A methionine on a helix, next to a run of loop residues, marks the site on 30S ribosomal protein S8 that this nanobody faces. All structures and binding effects here are computed predictions, not measurements.

Target: MRHDLVADMFCGIKNAEMIGKKDCLTPSSKVIESVLDIMKKQNYIGDFTKIKDGKGDKIKVNLIGNINDCNIIKPRFAVKKNEFFTWEKKYLPANNVGILILTTSKGIMDQKEAKVKDTGGRLIGFVY

Starting nanobody: QVQLVESGGGLVQAGGSLRLSCAASGRTSSIRSMGWFRQAPGKERDIVAAIRWSNGDTYYADSVKGRFTISRDNAKNTVYLQMNSLKPEDTAVYYCNALLGNRRSDPDYNSWGQGTQVTVSS

Folding the sequences together gives this model.
């Protein structure tokens, strides 16, 4: 079950927000750091810091109460550059509310940036 | 402000069941989640279960999974905790909690009930 670290990160953040914790620990990876950076830039979370524990590093994520829901999207569905509206309707509660996070040939980004860069990619998860 | 009133606590023998209720009143439109915490003598208050108000997603502490069920009635702004297969270690004061849809820095981000005693005898 612990094969997907990104899923673990989303689950941990979702649960911690639901019960009112001020922070949580997530696994550390380059993908997770990129997703957290997007979430911070979009004001869903506060600062996060890597914690070295000698095994696999952890990340302490400060929570500010701005997340209503977040989760992994499995499988990582392919999204063409003209299909973002369809996927936004599927996972986000209203127009212009929330973000989809995806991997693209130009890096990991949210769908707002992907539209600007005119690129498709593969869905990783959502936050709103 | 939101006010929370718990009911349903009491004394029960091990293996028995109780159902806790928590009714919310006041500015309930801001509620994003409700849940139950418990505090045994000499211990810190710990999460038991929570439910997200918008979609019904649930969370359970490992110690109660499979035995306790949280549910809600949105029309009554009420959350319930069905506690089955009770054990002496479930003995505690159970507190209802509501998280409002405000930033964590807001003074009314958390609202708590007065608590209800649950005692499980062996």
């Amino acid at each position: 079950m612990r094969h997907d670290l990104v899923a673990d990160m989303f689950c941990g953040i979702k649960n911690a927000e639901m019960i009112g914790k001020k922070d949580c620990l997530t696994p550390s990876s380059k993908v997770i750091e990129s997703v957290l950076d997007i979430m911070k830039k979009q004001n869903y979370i506060g600062d996060f810091t890597k914690i070295k524990d000698g095994k696999g590093d952890k990340i302490k994520v400060n929570l500010i109460g701005n997340i209503n829901d977040c989760n992994i999207i499995k499988p990582r569905f392919a999204v063409k550059k003209n299909e973002f509206f369809t996927w936004e309707k599927k996972y986000l509660p209203a127009n212009n509310v929330g973000i989809l996070i995806l991997t693209t040939s130009k890096g990991i980004m949210d769908q707002k940036e992907a539209k600007v860069k005119d690129t498709g990619g593969r869905l990783i998860g959502f936050v709103y | 402000q939101v006010q929370l009133v718990e009911s349903g606590g009491g004394l029960v023998q091990a293996g028995g069941s109780l159902r806790l209720s928590c009714a919310a009143s006041g500015r309930t439109s801001s509620i994003r989640s409700m849940g139950w915490f418990r505090q045994a003598p000499g211990k810190e208050r710990d999460i038991v279960a929570a439910i997200r108000w918008s979609n019904g997603d649930t969370y359970y502490a490992d110690s109660v999974k499979g035995r306790f069920t949280i549910s809600r009635d949105n029309a009554k702004n009420t959350v319930y905790l069905q506690m089955n297969s009770l054990k002496p270690e479930d003995t505690a004061v159970y507190y209802c909690n509501a998280l409002l849809g405000n930033r964590r820095s807001d003074p009314d981000y958390n609202s708590w009930g007065q608590g209800t005693q649950v005692t499980v005898s062996s």

Numbering is sequential along each chain, not by an antibody scheme. The methionine is target M18. Each mutant is built on the incumbent, the best design so far, and compared with it.

## N102D

How does N102D affect recognition of the target?

Result: Predicted recognition is essentially unchanged. In CDR3, N102 only grazes target G65, and aspartate merely brushes I64, G65 and N66. So loose a contact probably leaves little to gain or lose. The starting design stays.

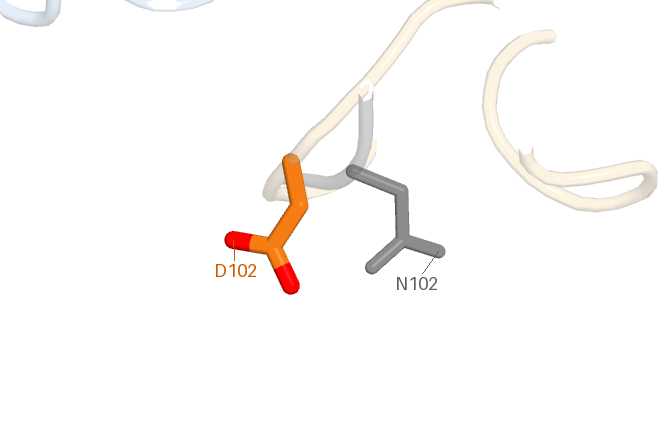
N102D, with the old side chain gray and the new orange; target residues, blue in these close-ups, are too distant to appear. These views use one predicted model apiece and draw its polar contacts as dashes; the text follows the consensus of the predictions, so the two can differ.

## R104D

Would the R104D mutant bind better or worse than the incumbent?

Result: Worse, by prediction. CDR3's R104 hydrogen-bonds to the backbone of target G20 and rests against K22. The mutant has no reliable pose, but aspartate is short and its side chain cannot donate that bond.

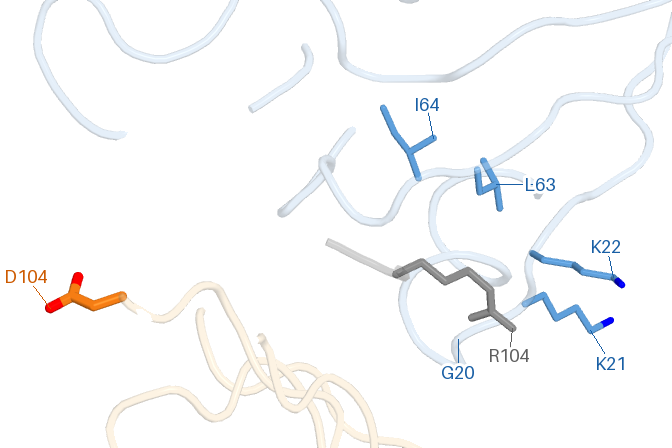
R104D laid onto the earlier pose, near target G20, K21 and K22.

## D57N

What happens to binding with D57N?

Result: Predicted binding decreases. D57 in CDR2 forms a salt bridge with target K14, while also lying near the like-charged D69. The mutant cannot be placed confidently. Asparagine keeps the shape without the charge, so the attraction to K14 seems to outweigh any repulsion.

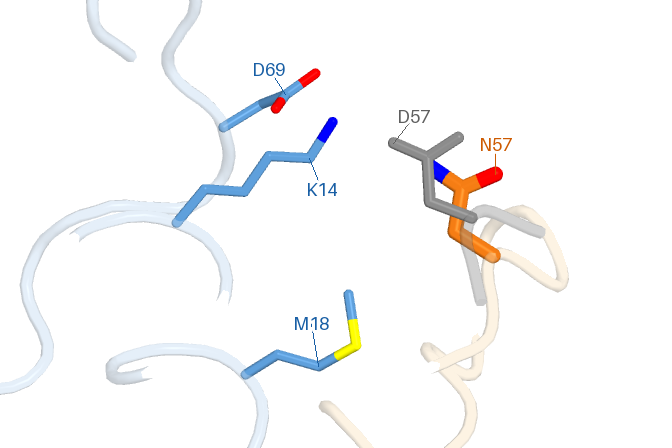
D57N beside target K14, M18 and D69.

## A50R and Y109A

Good or bad for binding: A50R with Y109A?

Result: Bad, as modelled. CDR2's A50 sits against target M18, and CDR3's Y109 skims E17, G20 and G65. No dependable pose emerges. Arginine may crowd the methionine, though the lost tyrosine could also matter.

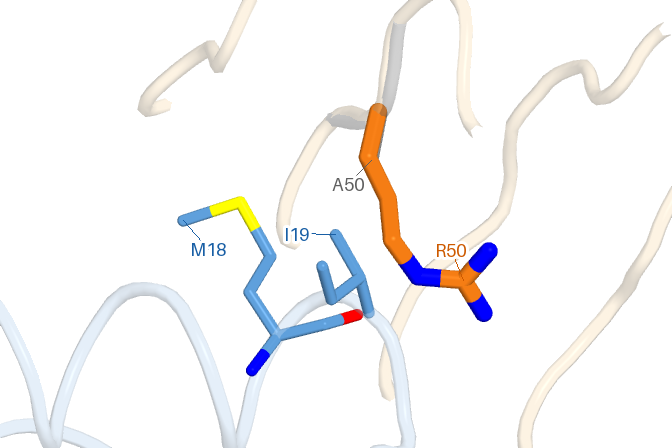
A50R laid onto the earlier pose, by target M18 and I19.

## R52K and Y59R

Is R52K with Y59R cause for worry or for hope?

Result: Worry, since binding is predicted to worsen. In CDR2, R52 touches target M18 and hydrogen-bonds to the N68 backbone, while Y59 covers N15 and I19. The mutant's placement is uncertain. A charge may suit I19 less than a ring does, but neither mutation is tested alone.

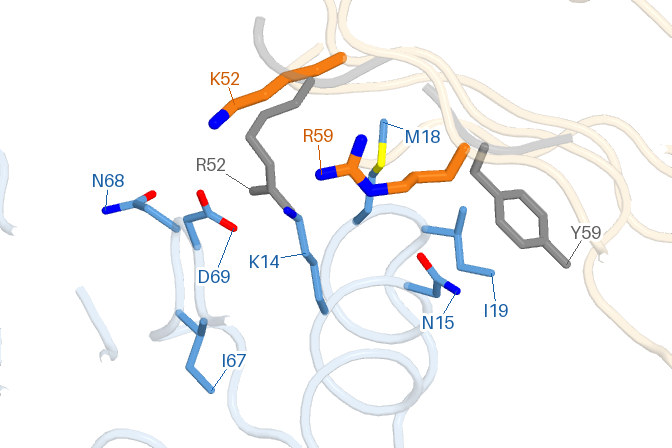
R52K and Y59R among target N15, M18, I19 and N68.

## L99G

After L99G, how well does the nanobody bind?

Result: Less well, the prediction says. CDR3's L99 lies against target I19 and G20, and the mutant finds no convincing pose. Glycine presumably removes that hydrophobic cover and may loosen the loop.

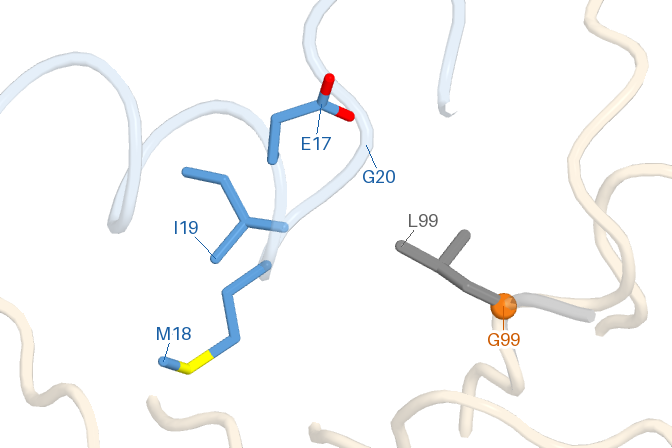
L99G laid onto the earlier pose, near target I19 and G20.

## R52W

What does R52W do to recognition?

Result: Computed recognition looks about the same. Tryptophan keeps arginine's contact with target M18 and its bond to the N68 backbone, and adds packing against E17 and N68. Binder L99 now reaches M18, but Y59 loses I19, so gains and losses may cancel. A positive charge seems unnecessary here. The incumbent stays.

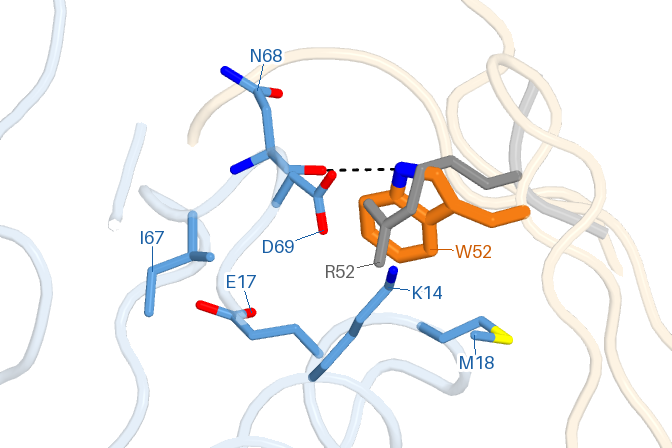
R52W beside target E17, M18 and N68.

## D57F and R104S

Would D57F with R104S bind better or worse?

Result: Worse than the incumbent, in the model. No trustworthy pose is found. Phenylalanine cannot form the salt bridge to target K14, and serine probably falls short of G20 and K22. Either loss could be responsible.

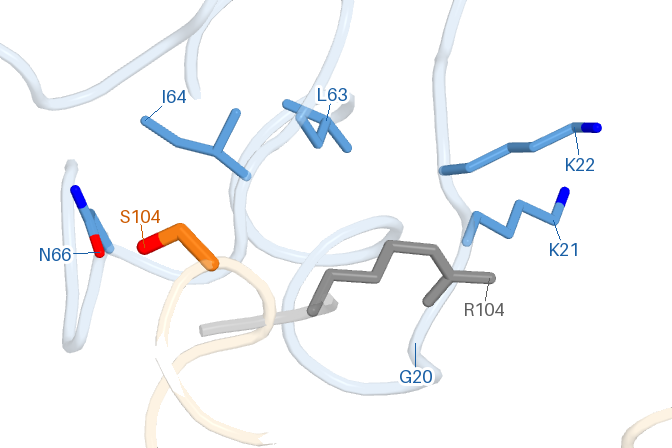
R104S laid onto the earlier pose, near target G20, K22 and I64.

## R104Y

What happens to binding with R104Y?

Result: Predicted binding stays put. Tyrosine gives up target G20 and K22 and settles against hydrophobic I64. Meanwhile binder N102 meets G65 and N66, hydrogen-bonding to the latter. CDR3 appears to trade one grip for a comparable one, and the starting design remains the incumbent.

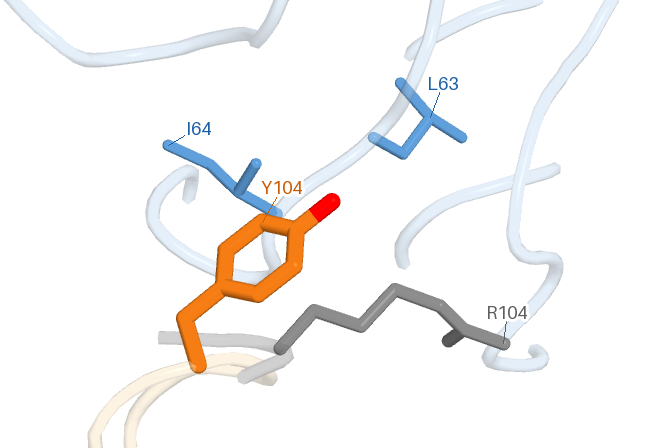
R104Y by target L63 and I64, with the old binder laid onto the new pose.

## R104F and S105I

Good or bad for binding: R104F with S105I?

Result: Good, by prediction, and this mutant becomes the incumbent. F104 likewise leaves target G20 and K22 for I64, and binder N102 bonds to N66. Binder R103 also gains hydrogen bonds to the G20 and K21 backbone, apparently taking over R104's old role. Neither serine nor isoleucine at 105 holds a steady target contact. It could still shape the loop, so phenylalanine cannot take sole credit.

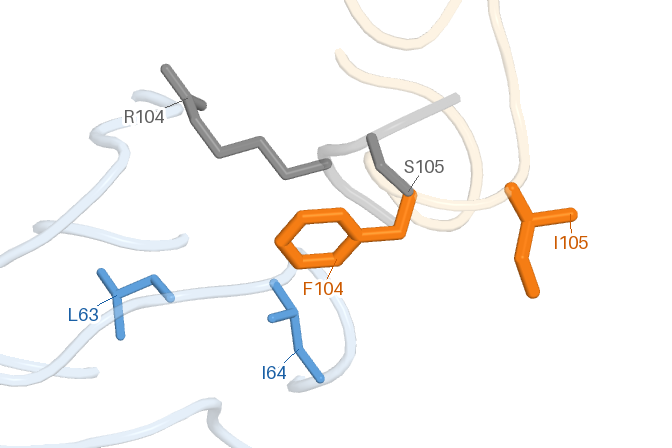
R104F and S105I with target L63 and I64, the old binder laid onto the new pose.

## I51R and N102Y

Should I51R with N102Y bring worry or hope?

Result: Worry, as predicted binding falls sharply. CDR2's I51 hardly reaches target M18, while N102 now bonds to N66. The mutant's pose is unresolved. Tyrosine may break that bond, or arginine may disturb the nanobody's own packing.

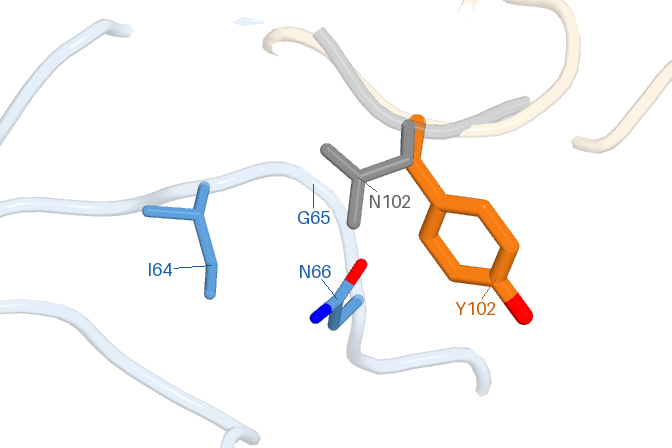
N102Y near target I64, G65 and N66.

## N102D and F104R

After N102D with F104R, how well does the nanobody bind?

Result: Far less well, as computed. The pair alters both the partner of target N66 and the ring against I64, and no firm pose results. N102D was harmless earlier, but position 102 then had no hydrogen bond to lose. Either mutation may contribute.

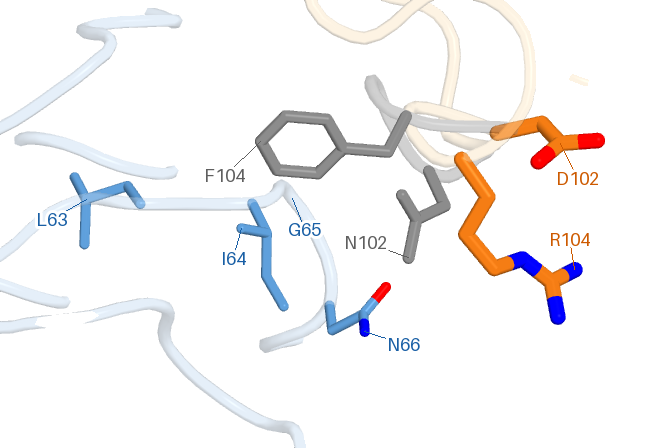
N102D and F104R beside target I64, G65 and N66.

## S33V and N102D

How does S33V with N102D affect recognition?

Result: Predicted recognition suffers greatly. CDR1's S33 hydrogen-bonds to the backbone of target M18, and valine has no hydroxyl to offer. Aspartate may also upset the bond to N66. The mutant cannot be docked with confidence, and the two effects cannot be separated.

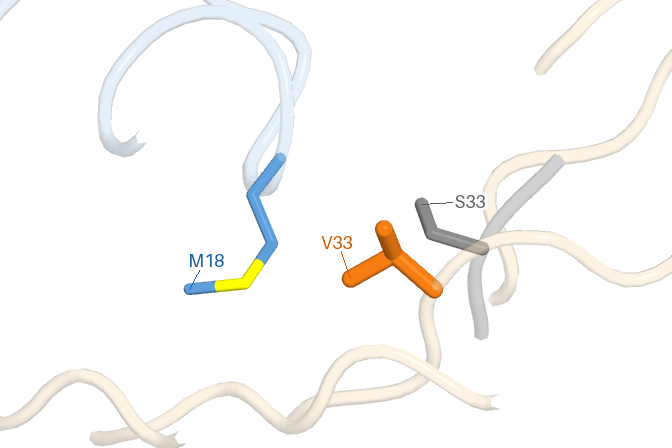
S33V next to target M18.

## R52N

Would R52N bind better or worse than the incumbent?

Result: Far better, by prediction, so it is carried forward. Asparagine keeps the contact with target M18 and the bond to the N68 backbone, though it no longer packs against N68. Binder R32 gains contact with G65. A compact side chain may make the same bond with less flexibility to give up, but the contacts alone do not explain so large a gain.

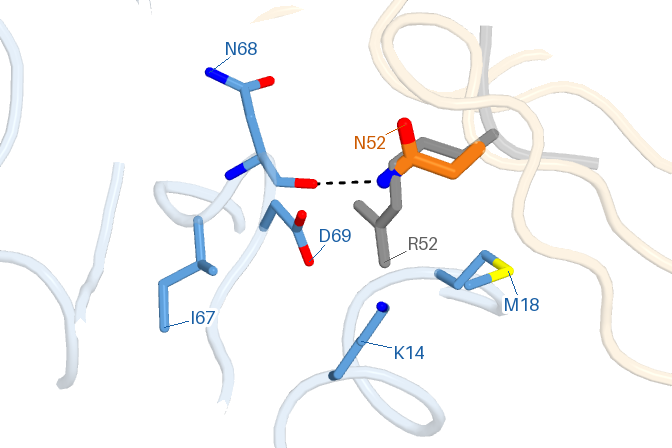
R52N among target M18, N68 and D69.

## N52R and D57N

What happens to binding with N52R and D57N?

Result: Predicted binding drops steeply, and no credible pose remains. Restoring arginine beside target M18 and N68 undoes the previous gain, while D57N removes the charge that pairs with K14. Earlier comparisons count against both.

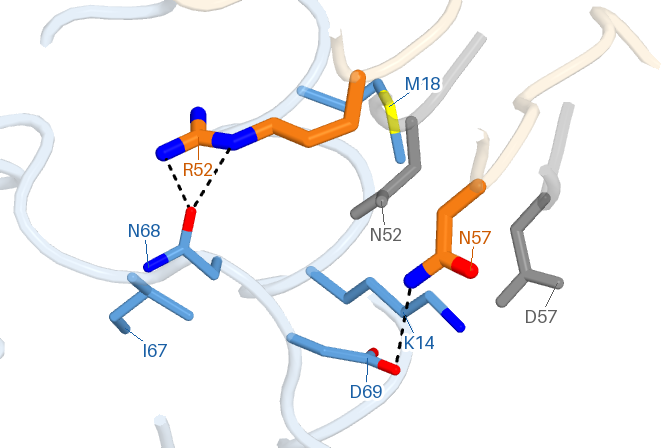
N52R and D57N near target K14, M18 and N68.

## What the target wants

The best design carries R52N, R104F and S105I. Its predicted binding is far better than the start's, with moderate confidence in the interface.

Final nanobody: QVQLVESGGGLVQAGGSLRLSCAASGRTSSIRSMGWFRQAPGKERDIVAAINWSNGDTYYADSVKGRFTISRDNAKNTVYLQMNSLKPEDTAVYYCNALLGNRFIDPDYNSWGQGTQVTVSS

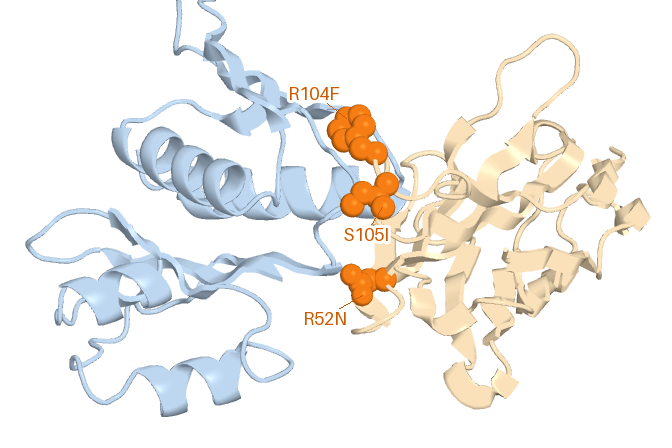
The final complex, target pale blue and nanobody pale orange, with mutated side chains as orange spheres.

The predictions favor close cover of target M18 and I19, supplied by binder I47, A50, Y59 and L99, with S33 bonding to the M18 backbone. Of these, only L99 is tested alone. They also favor an acid at binder 57 for target K14, and a compact asparagine at 52 for the N68 backbone.

Along the target's loops, the favored arrangement has binder F104 against I64, accompanied by I105, and N102 bonding to N66. Binder R32 and R103, never mutated, supply hydrogen bonds to the target's backbone.

The predictions argue against neutralizing binder D57, stripping L99 to glycine or putting aspartate at 104. On the weaker evidence of paired mutations, they also discourage arginine at 50, 51 or 59, valine at 33, and replacing N102 once it has a partner.